Client: The target is the ParE-like toxin domain-containing protein from Aeromonas.

Target sequence: MRGLMDNTTKGNAMDGFRCIGRIPAAIQEKAASLLTSQRPRRLTHCRADVIDVGLRYRLFRPLKSREFQLMTHERYNTAVSRNRR

Starting nanobody: EVQLVESGGGLVEAGGSLRLSCVASGLTSGILIMAWFRQVPGQEREFVSHISLSDGSTYYADSVKGRFTISRDNAKNAMYLQMNELKPDDTAVYYCAALKDLEDEFGQPVVKSFWGQGTQVTVSS

Consultant: All the structures and binding effects discussed here are computed predictions, not measurements.

Client: Numbering each chain sequentially, what happens with Leu99 to Gly and Pro109 to Asn, in the binder's CDR3?

Consultant: Predicted binding is greatly reduced. Originally, Leu99 rests against the target's helical Ala32 and Thr36, while Pro109 touches target Gln28 and forms a backbone hydrogen bond with Cys19. The variant has no reliable modelled placement, and this trial cannot separate the mutations.

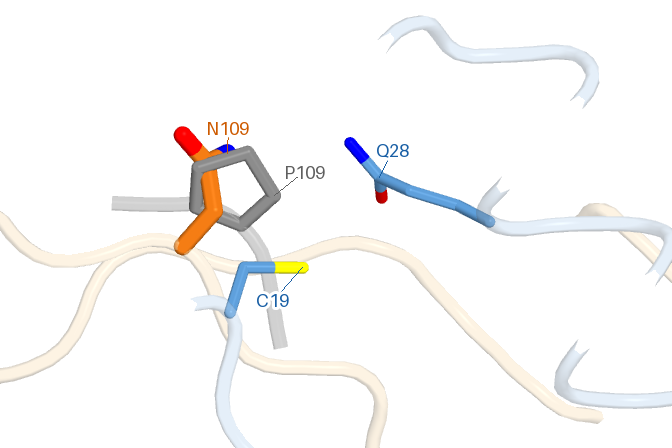
Pro109 to Asn near target Cys19 and Gln28, with the old side chain gray, the new one orange and target residues blue. Each close-up shows one of several predicted models, with close polar atoms joined by dashes; the text goes by what most predictions agree on, which may be fewer bonds.

Client: What about Ile33 to Gln in CDR1, with Ser54 to His in CDR2?

Consultant: The pair ranks far lower than the start, and its pose is uncertain. Ile33 lies against target Ala32 and Ser33, whereas Ser54 only grazes Glu29. Polar glutamine may suit that small patch poorly, though histidine could also contribute.

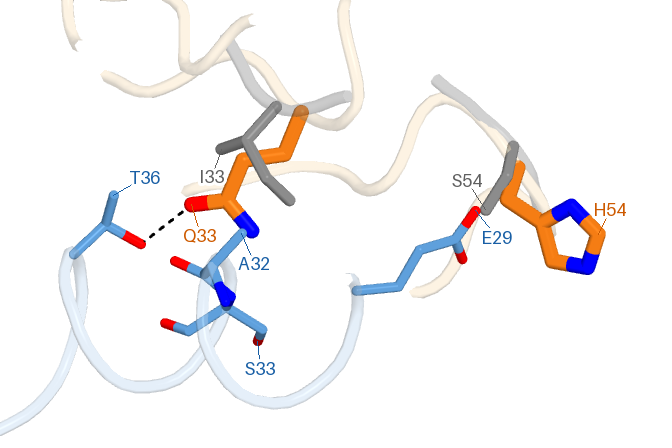
Ile33 to Gln and Ser54 to His, with target Glu29, Ala32, Ser33 and Thr36.

Client: And Val111 to Met in CDR3?

Consultant: Predicted affinity decreases. Both residues contact target Phe17 and hydrogen-bond to its backbone, but the binder shifts. Its Arg45 gains a salt bridge to target Asp15, and its Ser113 loses a hydrogen bond to Met14. Accommodating methionine may disturb the wider fit.

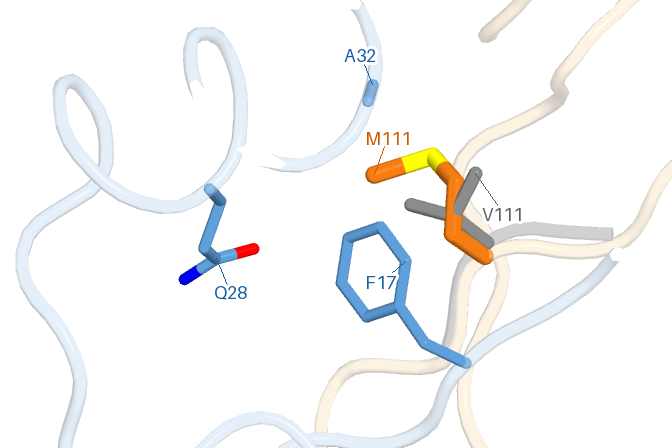
Val111 to Met beside target Phe17, Gln28 and Ala32.

Client: How do Leu32 to Glu in CDR1 and His50 to Tyr in CDR2 fare?

Consultant: Together they are predicted to be strongly deleterious. His50 hydrogen-bonds to target Ser33 and Thr36, and Leu32 skims Glu29 and Ala32. The variant has no dependable pose, so crowding by tyrosine and repulsion from Glu29 are only possible explanations.

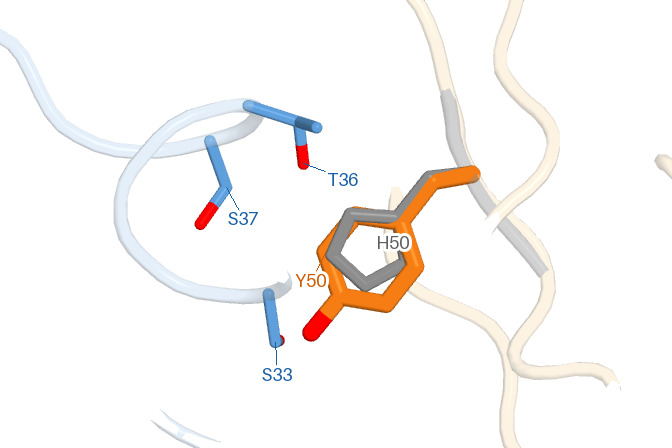
His50 to Tyr, overlaid on the earlier pose, with target Ser33, Thr36 and Ser37.

Client: What if the pair is Leu32 to Lys and His50 to Gln?

Consultant: It ranks lower, so the start remains the running best. Lys32 gains a salt bridge to target Glu29, while Gln50 keeps the hydrogen bond to Ser33 but loses the one to Thr36. The binder moves, and its Leu99 also leaves Thr36. A new charge pair does not guarantee a net gain.

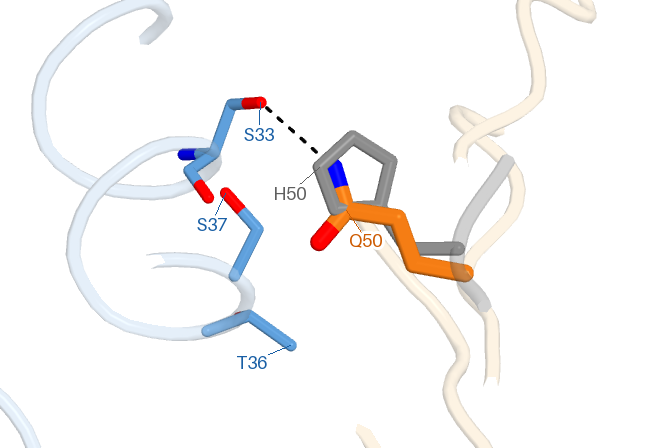
His50 to Gln facing target Ser33, Thr36 and Ser37.

Client: What does Ser52 to Arg do in CDR2?

Consultant: Predicted binding is improved, making this the running best. Serine has no consistent target contact, whereas arginine lies along target Glu29 and hydrogen-bonds to Ser33. Reaching the helix seems to outweigh the loss of binder His50's bond to that serine.

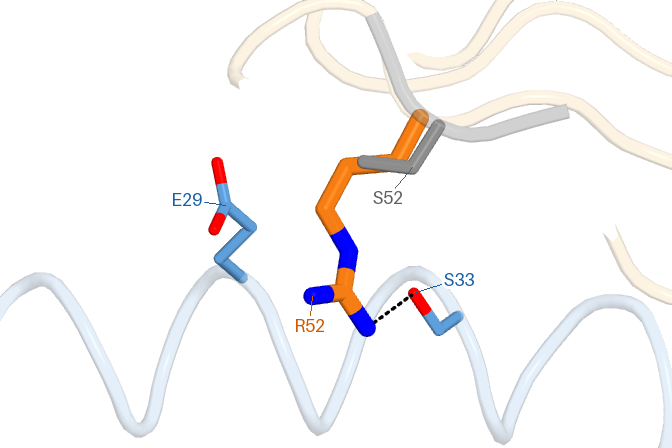
Ser52 to Arg with target Glu29 and Ser33.

Client: With Arg52 carried forward, what about Pro109 to Asn alone?

Consultant: It is predicted to be neutral and is not kept. Asparagine preserves both the packing and the backbone bond with target Cys19, so proline's ring appears dispensable.

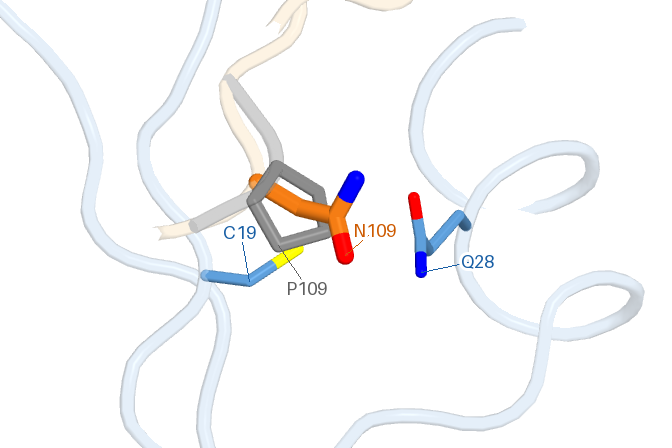
Pro109 to Asn beside target Cys19 and Gln28.

Client: And its neighbour, Val110 to Ile?

Consultant: Predicted binding is essentially unchanged, and valine stays. Either side chain leans on Arg18 in the target's strand, and the extra carbon finds no new partner.

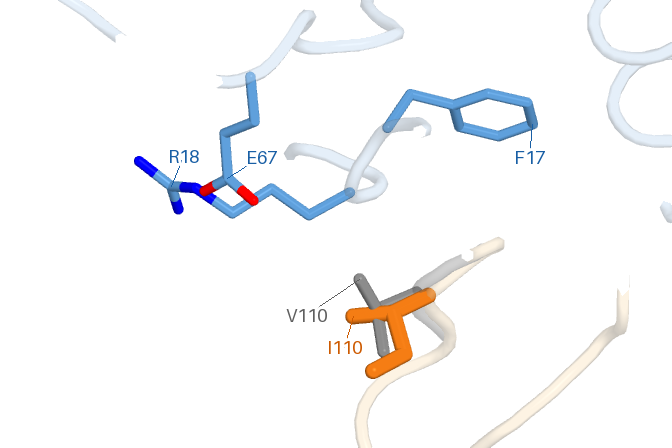
Val110 to Ile with target Phe17, Arg18 and Glu67.

Client: What happens with Leu99 to Gly alone?

Consultant: Predicted affinity decreases sharply. In the running best, leucine nestles against target Met14, Ala32 and Thr36, while the glycine variant cannot be placed reliably. Glycine removes that hydrophobic packing and may loosen CDR3. This mutation could account for the first trial's result.

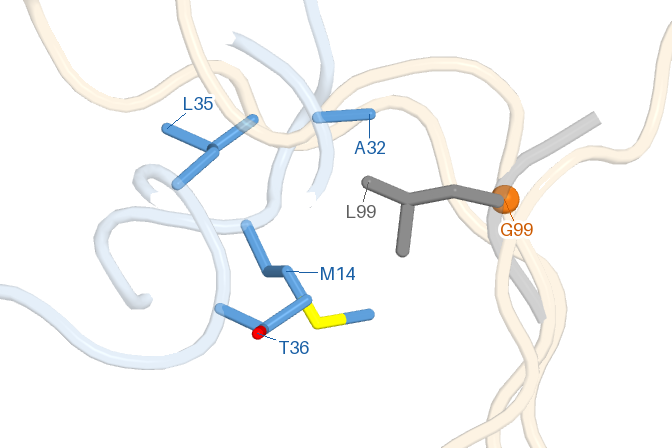
Leu99 to Gly, overlaid on the earlier pose, with target Met14, Ala32, Leu35 and Thr36.

Client: How about Asp101 to Ser and Gln108 to Arg, both in CDR3?

Consultant: The pair ranks higher, and both join the running best. Direct contacts do not explain it: position 101 only brushes target Gln28 before and after, and 108 has no steady partner. Elsewhere, framework Phe37 gains contact with target Asn12. Neither mutation can be credited alone.

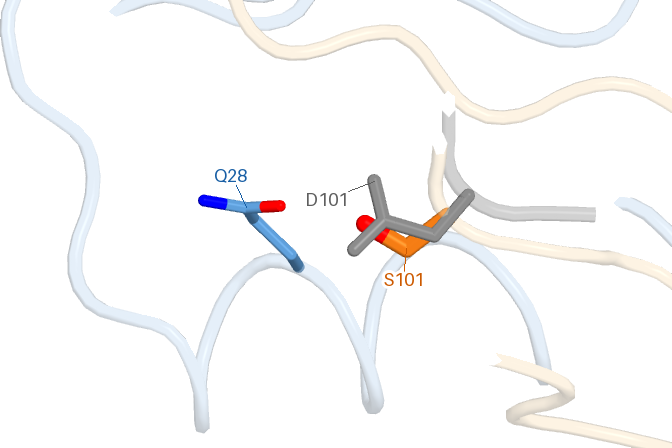
Asp101 to Ser near target Gln28.

Client: What comes of Ile33 to Val with Leu99 to Ala?

Consultant: Predicted binding is reduced, so the pair is dropped. Valine retains isoleucine's contacts with target Ala32 and Ser33, but Ala99 loses Thr36 and scarcely reaches Ala32, and the pose changes. Given the glycine result, shortening position 99 is the likelier cause.

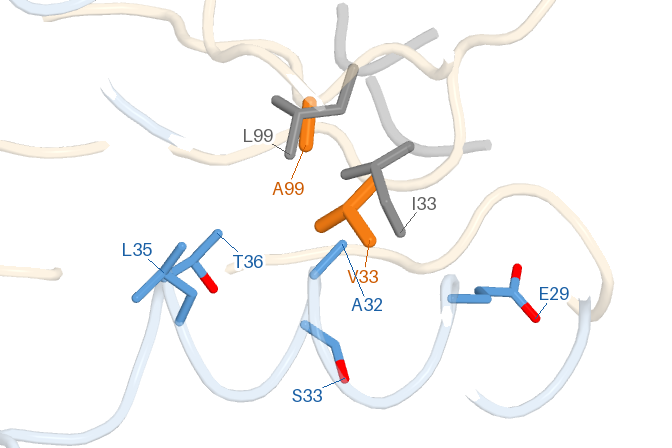
Ile33 to Val and Leu99 to Ala, with target Ala32, Ser33, Leu35 and Thr36.

Client: And Pro109 to Asn on the present running best?

Consultant: Again it ranks about level, and proline stays. Asparagine keeps the contacts with target Cys19 and adds a hydrogen bond to Gln28. Binder His50 regains its bond to Ser33 while Tyr59 loses contact with target Ser37, so gains and losses may offset each other.

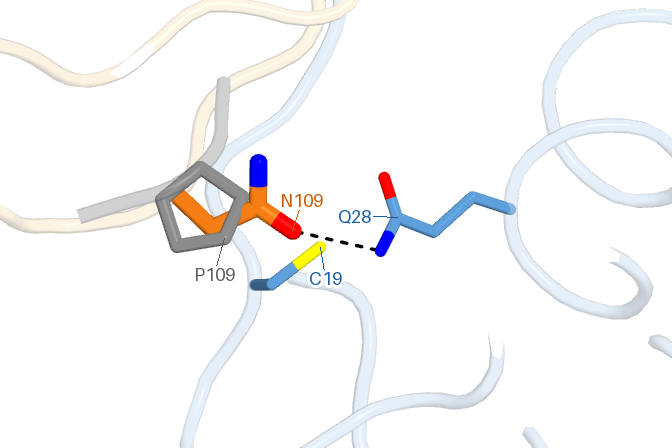
Pro109 to Asn alongside target Cys19 and Gln28.

Client: What about Leu32 to Lys with Val111 to Tyr?

Consultant: The combination is predicted to be neutral and is not retained. Tyrosine maintains the interactions with target Phe17, reaches Ala32 and hydrogen-bonds to Gln28. However, Lys32 makes no lasting contact, and binder Leu99 loses target Thr36. Since a large ring fits at 111, size alone seems not to explain methionine's result.

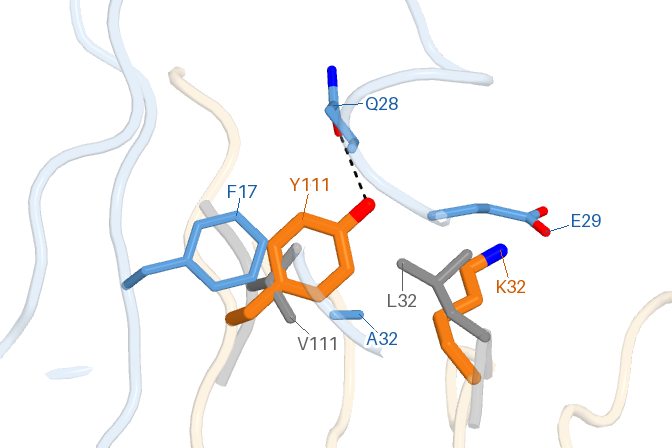
Val111 to Tyr and Leu32 to Lys, with target Phe17, Gln28, Glu29 and Ala32.

Client: And Ser54 to Ala with Val111 to Ala?

Consultant: That ranks far lower than the running best. Ser54 by now hydrogen-bonds to target Glu29, a bond lost with alanine. Ala111 still touches target Phe17 and bonds to its backbone, but offers less hydrophobic surface. Binder Arg52 also loses its bond to Ser33, and Leu99 its contact with Thr36. Either mutation, or both, could be responsible.

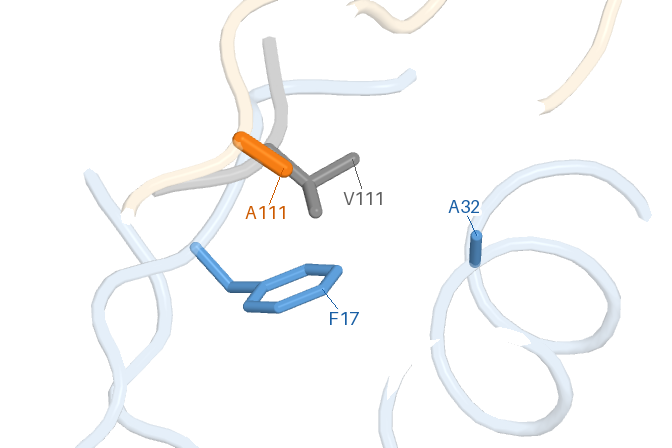
Val111 to Ala near target Phe17 and Ala32.

Client: How does Ile33 to Val fare with Ser113 to Phe in CDR3?

Consultant: Predicted affinity increases, and both enter the running best. Ser113 only skims target Ala13, Met14 and Asp15, whereas phenylalanine settles against Met14, Gly16, Leu35 and Thr36. Val33 keeps the same partners, and CDR2 gains contacts with target Glu29 and Ser33. Burying the ring in a largely nonpolar patch plausibly drives the gain, though no trial isolates it.

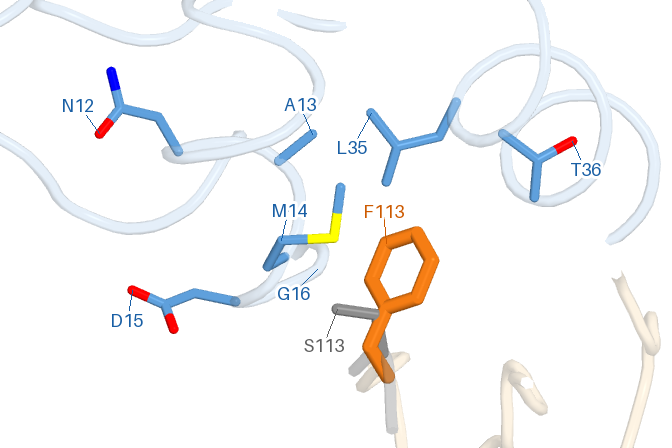
Ser113 to Phe among target Met14, Asp15, Gly16, Leu35 and Thr36.

Client: What does Tyr59 to Asn do in CDR2?

Consultant: Predicted binding holds about steady, and tyrosine stays. Its ring rests on target Ser37, which asparagine hardly reaches, suggesting that this contact contributes little.

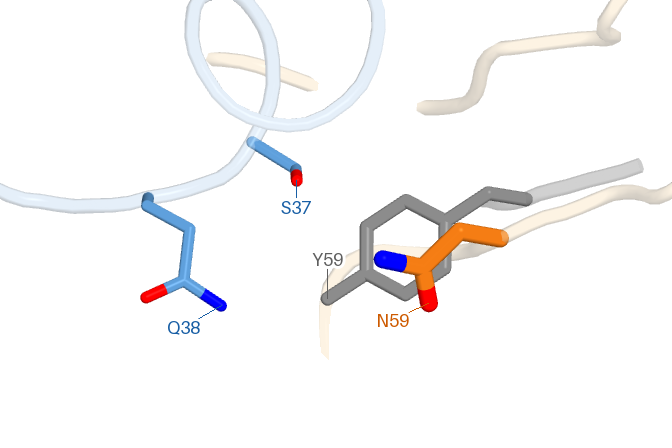
Tyr59 to Asn near target Ser37 and Gln38.

Client: And Arg52 to Asn?

Consultant: It is predicted to be neutral, so arginine remains. Asparagine gives up the packing against target Glu29 and Ser33 but keeps the hydrogen bond to Ser33. That bond, which the original serine lacks, may matter more than positive charge.

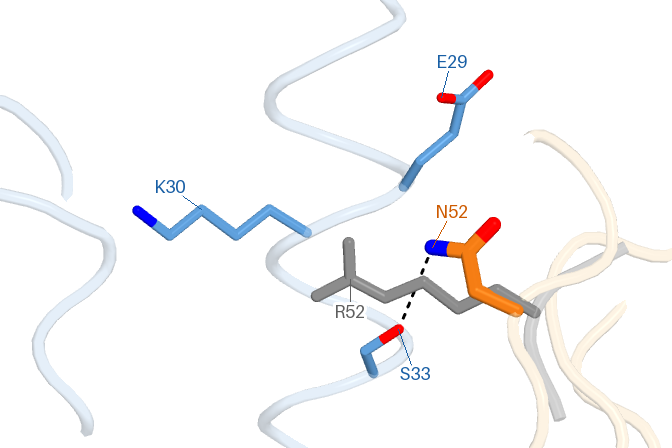
Arg52 to Asn with target Glu29, Lys30 and Ser33.

Client: Which design is best overall?

Consultant: The one carrying Ile33 to Val, Ser52 to Arg, Asp101 to Ser, Gln108 to Arg and Ser113 to Phe. It ranks far higher than the start, with a confidently predicted interface.

Its sequence: EVQLVESGGGLVEAGGSLRLSCVASGLTSGILVMAWFRQVPGQEREFVSHIRLSDGSTYYADSVKGRFTISRDNAKNAMYLQMNELKPDDTAVYYCAALKSLEDEFGRPVVKFFWGQGTQVTVSS

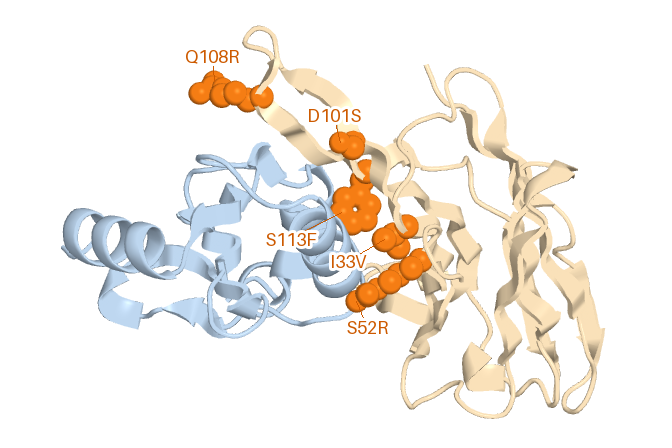
The whole final complex, with the target pale blue, the binder pale orange and side chains that differ from the start as orange spheres.

Client: What does this target want from a binder?

Consultant: The predictions favor gripping both the target's helix from Gln28 to Ser37 and its strand from Phe17 to Cys19. Against the helix, they favor substantial hydrophobic side chains, with leucine at binder position 99 and probably phenylalanine at 113, plus valine or isoleucine at 33. CDR2 supplies the polar partners: His50 for target Ser33 and Thr36, arginine or asparagine at 52 for Ser33, and possibly Ser54 for Glu29.

Along the strand, binder positions 109 and 111 bond through their backbones. Proline or asparagine serves at 109 and valine or isoleucine at 110, while nothing tried surpasses valine at 111. Ser101 and Arg108 are favored as a pair, for unclear reasons.

The predictions argue against shrinking Leu99 or placing methionine at 111. Paired mutations also suggest caution over replacing His50, putting glutamine at 33, or trimming 54 and 111 to alanine. An added salt bridge or hydrogen bond seems to offer little when packing is lost elsewhere.